Client: The target is a thioredoxin domain-containing protein from a Porticoccaceae bacterium: MKKFVFILYSAIFLLQSGCSNKGVFELFEGGSLDFGDPGKFVIVNYWAKWCAPCREEIPELNELQQDFLNEVFVVGVNYDQPNEDILMKEKELLKVGFPTLKYDPRSYFGLPPVSVLPETLIIDHDGTLLHRLIGPQTKSSIESLIIGE

The starting antibody Fv is: VH: DVQLQESGPSLVKPSQTLSLTCSVTGDDIFLGKWSWIRKFPGNRLEYMGYVRDGGITGYNPSLKSRISITRDTSKNQYYLDLNSVTTEDTATYYCANLDDNYWGQGTLVTVSA VL: DIVLTQSPATLSVTPGNSVSLSCRASQSIENSLHWYQQKSHESPRLLIKYASILESGIPSRFRGRGRGTRFRLSINSVETEDFGMYFCQQQNVDLSTFGGGTKLEIK

Structure prediction before any mutation:
């Protein structure tokens, strides 16, 4: 009787400890991003088509991604969370040159829901949230936070 | 050059509906968050509400039972309807897009018997 | 609901002197606080966005600071065209709010 109870608890414990993909988020463009171990700086940008300052900063973020391919991964989160067809039209309209997460990673970082757009998160190589920036950013404003130690 | 222009009556009787139009030129209202804001005689500003893509609206809770904001993208206009007005609704009414920093010139509406 | 409280309600100043206006939010709004000027018979004019960023075309004598719940607008060496109403405004994905305003008037 006691042996079977211990074995059952051990099996349950092992099953629970085997779940380790909580920080993995899928991209609409394919593949995924592991916020638990991203391996480079991750720039998470919250945007919507109706947000004028979001539209203003998108070219700056495209340029950041292009110029720092080996150091930086820029990824978007659409505030309205549209289906894929609508998202692709919106990305074409606004010329969004970076991938978009299928789901909002907000709760993974323990942050309250987005209440102001745009918002940009800067995540370091080991998955630590370094900065939470409200308002439009430039390539150089982000660059200064990640390169100028 | 984007221009917002309010139009509608300058005098409305109590209990009637105040109806205003914002005509937008130089930009397409399809995108953006388009708002109505009013300034009372004591110089207090009140954000009334907005309409955005898909006809999605948000209204100031103090006005929620009386306010309607709609749009017509084919005319590039959006509208304010404020029901059951009283003399306390006398104000200068502005259409605005706060994100783009667009403001109309404002229109004074007086509610008087 | 976020409430913005501006103080003082009225501020009298001689041109050439410097002033500071306060805006307090009922809860943290980070830096999502904007400052407007409104002169008689004009639409509101954006001065400062995101607490500290000067809008294009606004004189550098205007400066904003603050984060969280406490914000200030400073005007160094007030000029005669600066008299009028000043409003703080909280920007939000849903509803915005305005402060009650500060009247800047000649002493």
């Amino acid at each position: 009787m006691k042996k079977f109870v211990f074995i059952l608890y051990s099996a349950i414990f092992l099953l629970q400890s085997g779940c380790s993909n909580k920080g993995v988020f899928e991209l609409f463009e394919g593949g995924s991003l592991d916020f638990g171990d991203p391996g480079k700086f991750v720039i998470v940008n919250y945007w919507a088509k109706w947000c004028a300052p979001c539209r203003e900063e998108i070219p700056e973020l495209n340029e950041l991604q292009q110029d720092f391919l080996n150091e930086v991964f820029v990824v978007g989160v659409n505030y309205d969370q549209p289906n894929e067809d609508i998202l692709m039209k919106e990305k074409e309209l606004l010329k969004v040159g970076f991938p978009t997460l299928k789901y909002d990673p907000r709760s993974y970082f323990g942050l309250p829901p987005v209440s102001v757009l745009p918002e940009t998160l800067i995540i370091d190589h080991d998955g630590t949230l370094l900065h939470r920036l409200i308002g439009p950013q430039t390539k150089s404003s982000i660059e200064s936070l990640i390169i100028g130690e | 050059d984007v221009q917002l222009q309010e139009s509608g009556p300058s005098l409305v009787k109590p209990s009637q509906t105040l109806s205003l139009t914002c005509s937008v030129t130089g930009d397409d209202i399809f995108l953006g968050k388009w708002s109505w804001i009013r300034k009372f005689p004591g110089n207090r500003l009140e954000y009334m509400g907005y309409v955005r893509d898909g006809g999605i609206t948000g209204y100031n809770p103090s006005l929620k039972s009386r306010i309607s904001i709609t749009r017509d993208t084919s005319k590039n206009q959006y509208y304010l309807d404020l029901n059951s007005v009283t003399t306390e609704d006398t104000a200068t009414y502005y259409c605005a897009n706060l994100d783009d920093n667009y403001w109309g010139q404002g229109t004074l509406v007086t509610v008087s018997a | 609901d976020i409430v913005l409280t501006q103080s003082p309600a009225t501020l009298s100043v001689t041109p050439g002197n410097s002033v500071s206006l306060s805006c307090r939010a009922s809860q943290s709004i980070e830096n999502s606080l904007h400052w407007y000027q409104q002169k008689s018979h004009e639409s509101p004019r954006l001065l400062i966005k995101y607490a500290s960023i000067l809008e294009s075309g606004i004189p550098s004598r205007f400066r904003g600071r603050g984060r969280g719940t406490r914000f200030r607008l400073s005007i160094n060496s007030v000029e005669t065209e600066d008299f009028g109403m000043y409003f703080c405004q909280q920007q939000n994905v849903d509803l915005s709010t305005f402060g009650g305003g500060t009247k800047l008037e000649i002493k």

Consultant: All the structures and binding effects here, however plausible, are computed rather than measured.

Client: Numbering each chain sequentially, what does the first step, heavy-chain G32E + light-chain Y50F, do?

Consultant: It ranks far lower, so the starting design remains the template, our running best. Heavy-chain E32 gains a salt bridge to target R55. Light-chain F50, lacking tyrosine's hydroxyl, trades target I134 for P53, which heavy-chain D99 stops contacting. That rearrangement may outweigh the new bridge, though either edit could be responsible.

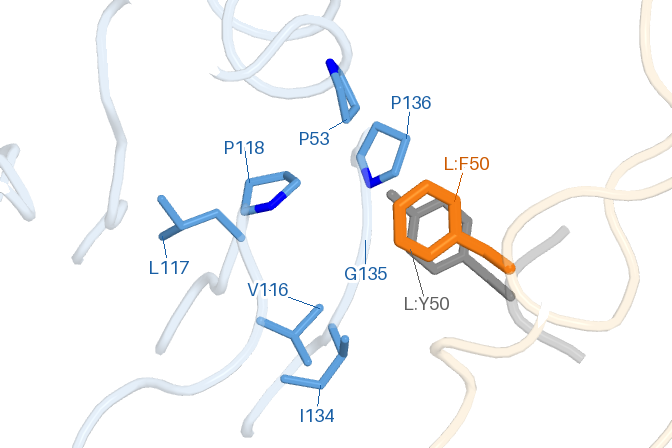
Light-chain Y50F, old side chain gray and new orange, with target P53, I134, G135 and P136 in blue. Dashes in these pictures mark polar contacts in a single prediction; the text counts only contacts that most of the models share.

Client: What about heavy-chain D53K + D100Y?

Consultant: Predicted affinity decreases sharply. In the template, heavy-chain D53 and D100 form salt bridges with target K49 and R55, respectively. The variant cannot be placed reliably, so its contacts are unknown, but removing both acids and putting lysine near target K49 plausibly spoils the charge match.

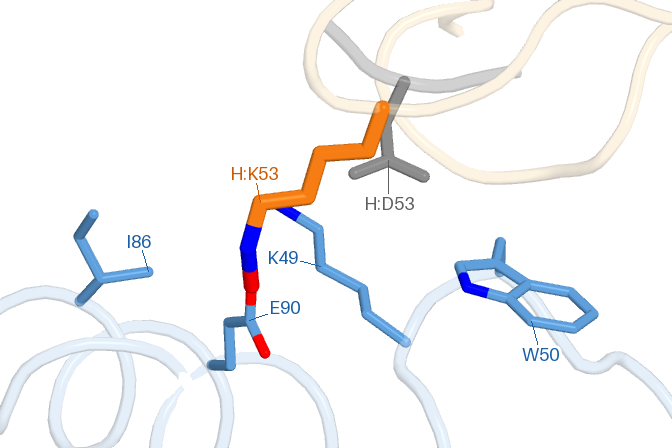
Heavy-chain D53K with target K49, W50 and E90.

Client: And light-chain V93I + L95N?

Consultant: This ranks higher and becomes the template. Light-chain I93 keeps valine's contacts with target W50, Y79 and S115 through L117, including the backbone hydrogen bond to S115, and also reaches V114. Its extra carbon may suit this largely hydrophobic patch. Light-chain position 95 makes no lasting contact either way, but could still contribute.

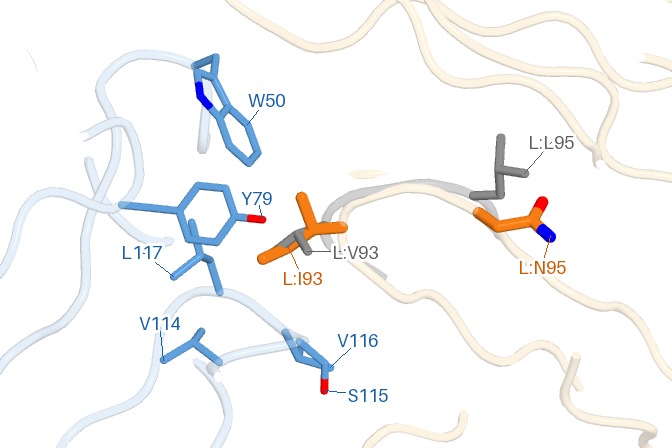
Light-chain V93I + L95N with target W50, Y79 and V114 through L117.

Client: How does heavy-chain L31I + light-chain S32N + I93V fare?

Consultant: It ranks about the same, and the template stays. Heavy-chain I31 still rests against target K49, and light-chain N32 against target V116. Light-chain V93 gives up target V114 and V116, while light-chain N92 picks up target S115, perhaps compensating.

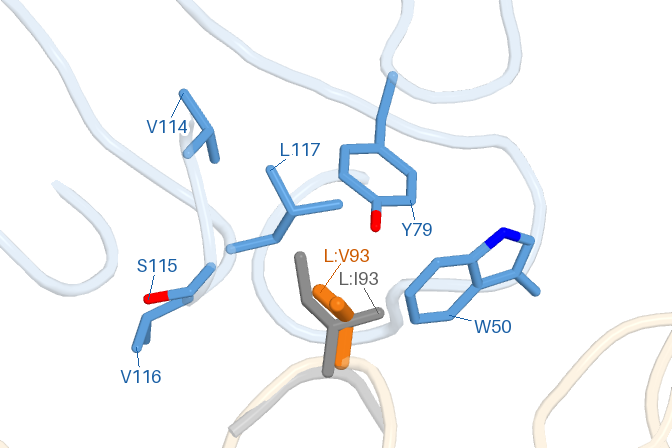
Light-chain I93V with target W50, Y79, V114 and V116.

Client: What happens with heavy-chain K33Q + D100N?

Consultant: Predicted affinity hardly moves, so neither is kept. Heavy-chain Q33 lies against target W50 as lysine does, suggesting that this contact needs no charge. Heavy-chain D100 only grazes target A52 and R55 in this template, and N100 grazes A52, so there seems little to lose.

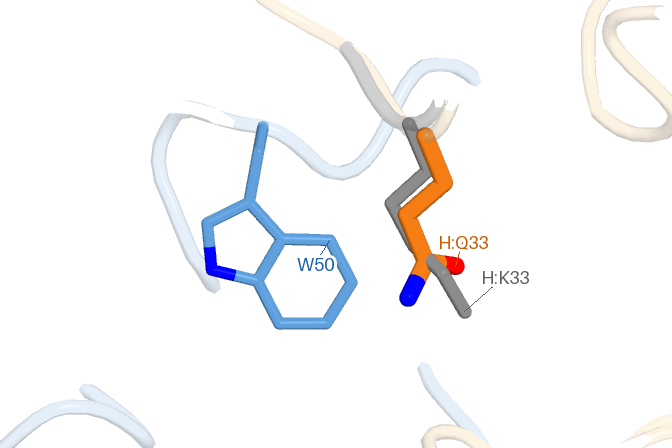
Heavy-chain K33Q with target W50.

Client: And heavy-chain L31I + light-chain D94H?

Consultant: That pair is expected to hurt and is dropped. Heavy-chain I31 preserves the contact with target K49. Light-chain H94 brushes target Y79, where aspartate has no stable partner, and light-chain N92 gains target S115. These contacts don't explain the decline.

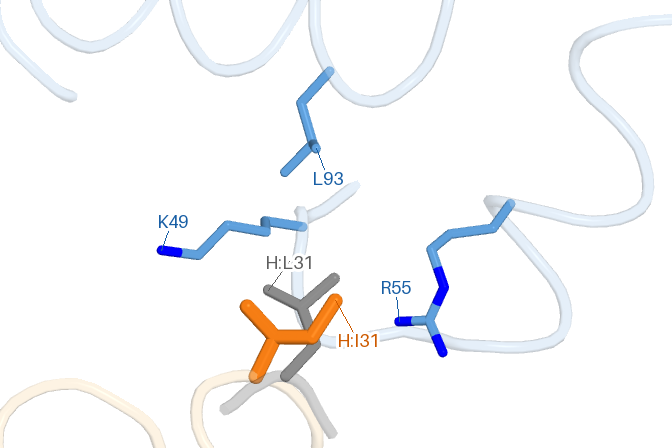
Heavy-chain L31I with target K49, R55 and L93.

Client: What comes of heavy-chain F30D + D99G + D100N?

Consultant: Predicted affinity increases, and all three enter the template. Heavy-chain D30 brings an acid just within reach of target K49, where phenylalanine has no consistent contact. Heavy-chain G99 eases away from target P53, while heavy-chain N100 settles against target A52 and heavy-chain L31 gains a backbone hydrogen bond to target R55. The loops may fit this helix better, though no edit earns the credit alone.

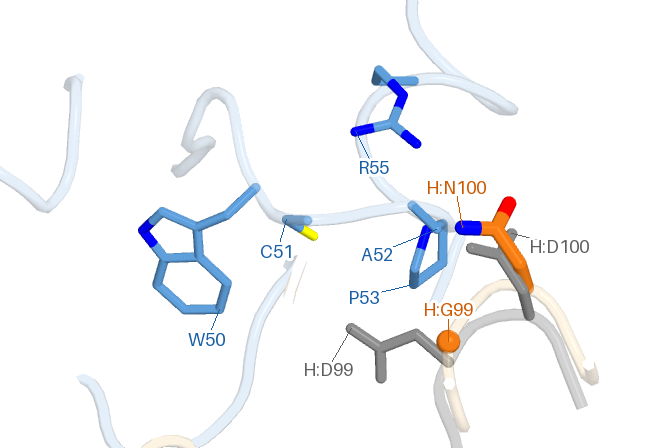
Heavy-chain D99G + D100N with target A52, P53 and R55.

Client: How about heavy-chain K33Q + light-chain S32N?

Consultant: Together they are expected to help, and both are carried forward. The contacts offer no clear reason: heavy-chain Q33 still meets target W50, and light-chain N32 target V116. Meanwhile, light-chain Y50 loses target I134, and heavy-chain D53 nears the similarly charged target E90. Each edit also appears in an earlier neutral step, so context may matter.

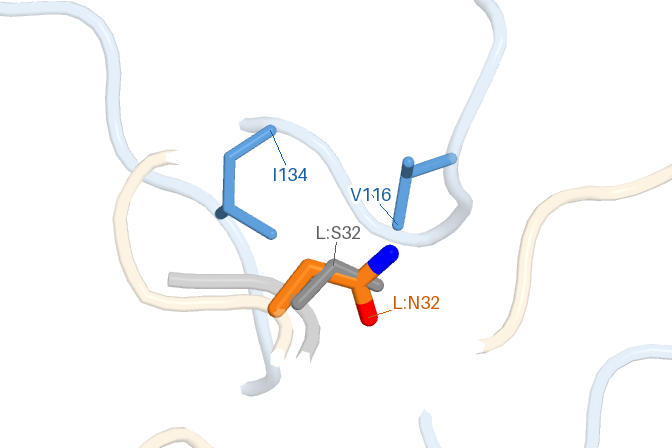
Light-chain S32N with target V116 and I134.

Client: What does heavy-chain G99F + light-chain I93V do?

Consultant: It ranks level with the template, which stays. Heavy-chain F99 lays a ring against target W50 and P53, where glycine offers little, and light-chain Y50 regains target I134. However, light-chain V93 loses target V114, and the template's salt bridge between heavy-chain D30 and target K49 disappears. Gains and losses may cancel.

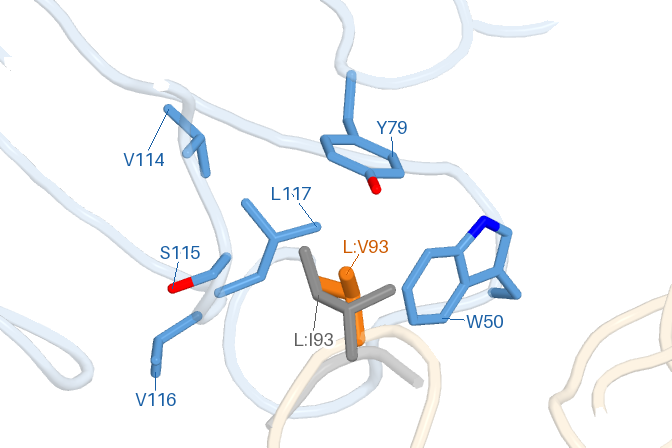
Light-chain I93V with target W50, Y79 and V114 through L117.

Client: And heavy-chain L31F + R52G + light-chain N31T?

Consultant: This ranks much lower. Glycine removes both heavy-chain R52's packing against target W50 and its salt bridge to target D80. Heavy-chain F31 reaches target L93 but lacks the hydrogen bond to R55. Light-chain T31 forfeits the hydrogen bond to target I134's backbone, and light-chain E30 loses its bridge to target R132. The added hydrophobic contact apparently cannot replace these polar ones.

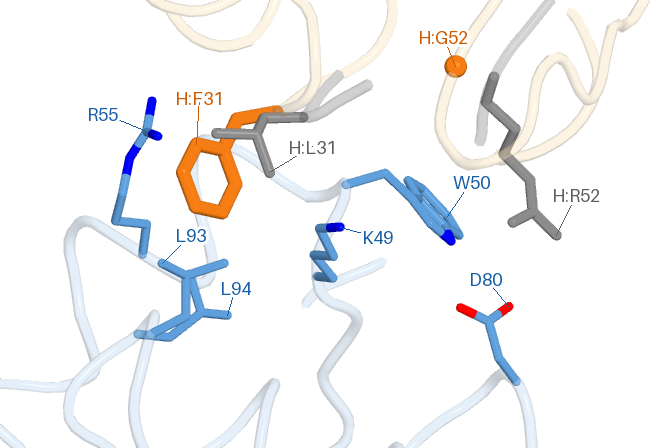
Heavy-chain L31F + R52G with target K49, W50, D80 and L93.

Client: What about heavy-chain D53W + light-chain N31D?

Consultant: It is expected to hurt badly, and no dependable binding pose emerges. In the template, heavy-chain D53 pairs with target K49, and light-chain N31 hydrogen-bonds to target I134's backbone. Tryptophan is bulky and uncharged, while aspartate lacks asparagine's hydrogen-bond donor, so either could be disruptive.

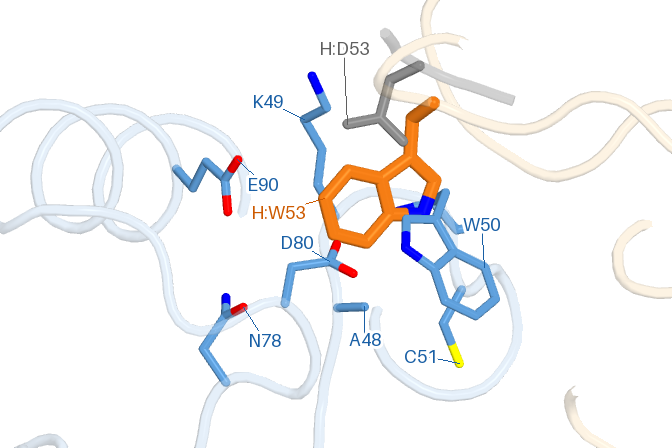
Heavy-chain D53W, overlaid on the template's pose, with target K49, W50, D80 and E90.

Client: How does heavy-chain Q33V + R52K compare?

Consultant: Predicted affinity decreases. Both positions still touch target W50, but the salt bridge to target D80 goes, as does heavy-chain D30's to target K49. Positive charge alone seems insufficient at heavy-chain position 52; arginine's longer reach and broad, flat tip may let it engage target W50 and D80 together.

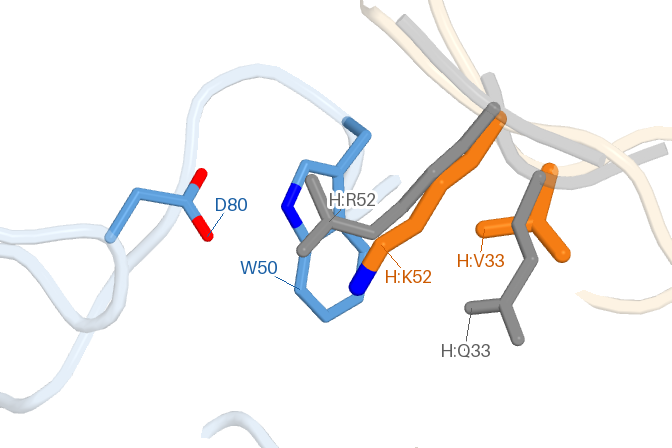
Heavy-chain Q33V + R52K with target W50 and D80.

Client: And heavy-chain L31A + G32Y?

Consultant: The ranking is essentially unchanged, so the template holds. Heavy-chain A31 loses leucine's contact with target K49 but keeps the backbone hydrogen bond to R55. Heavy-chain Y32 leans on target A52 and R55, whereas glycine merely skims W50. New packing may offset the old.

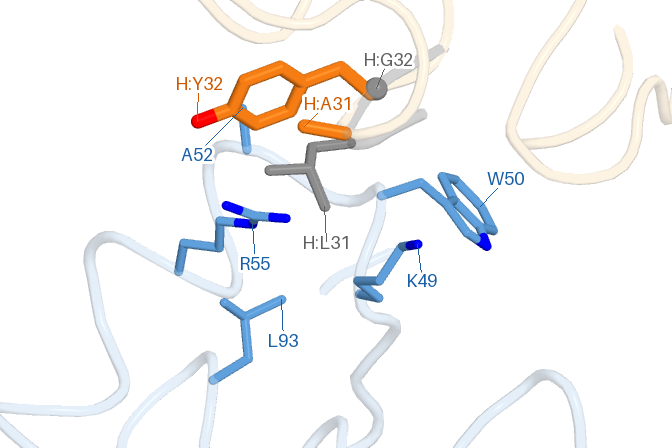
Heavy-chain L31A + G32Y with target K49, W50, A52 and R55.

Client: What follows from heavy-chain D30E + R52K?

Consultant: A large decrease in predicted affinity. Both charges are conserved, yet heavy-chain E30 no longer bridges to target K49, and heavy-chain K52 again touches target W50 without pairing with D80. These salt bridges appear to depend on side-chain length and shape.

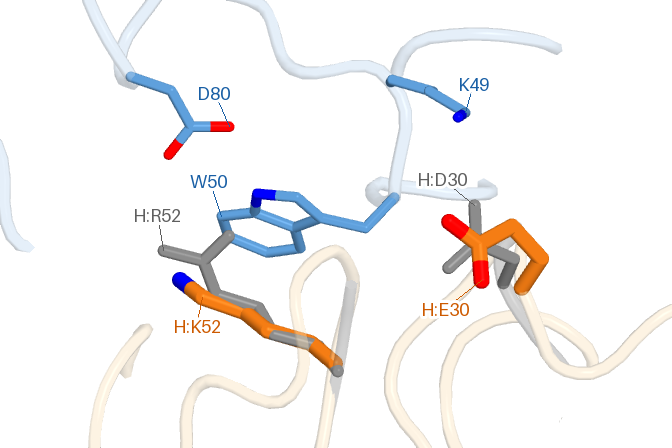
Heavy-chain D30E + R52K with target K49, W50 and D80.

Client: How about light-chain Q91R + N92T?

Consultant: They are expected neither to help nor to hurt, and are left out. Before and after, light-chain position 91 only brushes target V116, and position 92 target S115 and V116, which may explain the tolerance. Elsewhere, light-chain Y50 recovers target I134, while heavy-chain D30 loses its bridge.

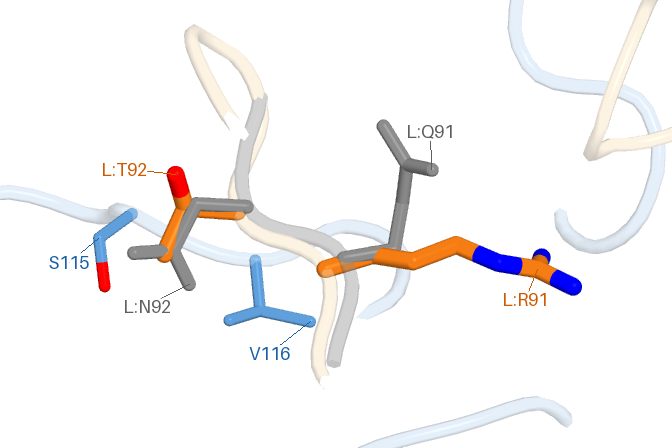
Light-chain Q91R + N92T with target S115 and V116.

Client: And heavy-chain R52V + light-chain Y50M?

Consultant: That ranks far lower, with no trustworthy placement on the target. Valine cannot reproduce heavy-chain R52's bridge to target D80, and methionine lacks the flat ring that light-chain Y50 sets against target G135 and P136. Either loss could matter.

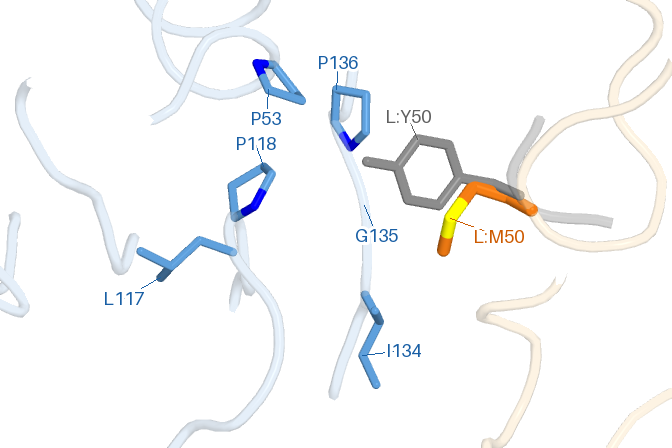
Light-chain Y50M with target I134, G135 and P136.

Client: What does heavy-chain G32W + G99M give?

Consultant: Predicted affinity stays about level, and the template stands. Where the glycines make only glancing contact, heavy-chain W32 covers target W50, A52 and R55, and heavy-chain M99 meets target W50, C51 and P53. But heavy-chain D30's bridge and L31's packing with target K49 are lost, possibly cancelling the benefit.

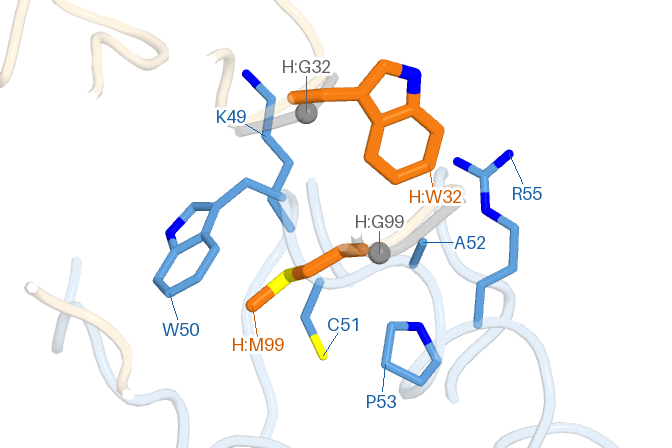
Heavy-chain G32W + G99M with target K49 through P53 and R55.

Client: Which design is best overall?

Consultant: The template from step eight, which ranks far higher than the start and has a confidently predicted interface. It carries heavy-chain F30D + K33Q + D99G + D100N and light-chain S32N + V93I + L95N: VH: DVQLQESGPSLVKPSQTLSLTCSVTGDDIDLGQWSWIRKFPGNRLEYMGYVRDGGITGYNPSLKSRISITRDTSKNQYYLDLNSVTTEDTATYYCANLGNNYWGQGTLVTVSA VL: DIVLTQSPATLSVTPGNSVSLSCRASQSIENNLHWYQQKSHESPRLLIKYASILESGIPSRFRGRGRGTRFRLSINSVETEDFGMYFCQQQNIDNSTFGGGTKLEIK

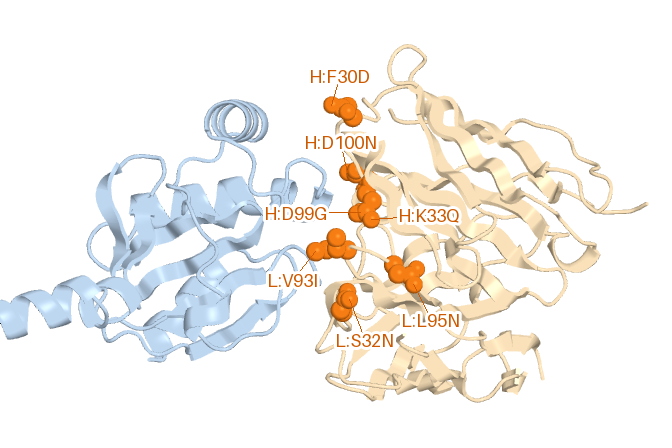
The final complex, target pale blue and binder pale orange, with side chains that differ from the start as orange spheres.

Client: So what does this target want from a binder?

Consultant: The predictions favor packing around target W50, flanked by well-placed charges. On the heavy chain, that means arginine at 52 for target W50 and D80, glutamine at 33 beside the same tryptophan, and aspartates at 53 and 30 for target K49, although the bridge from 30 sometimes goes without a net penalty.

On the light chain, they favor a branched hydrophobic residue at 93 against the target's V114 to L117 loop, with isoleucine's edge over valine unproven. The best design also keeps light-chain Y50 on target G135 and P136, light-chain N31 at target I134's backbone, and light-chain E30 opposite target R132.

Avoid replacing heavy-chain R52, even with lysine, or heavy-chain D53, light-chain N31 or light-chain Y50. Every step that does so ranks lower, though always with accompanying edits. Extra hydrophobic bulk at heavy-chain 32 or 99 adds contacts but no predicted affinity in the combinations tried.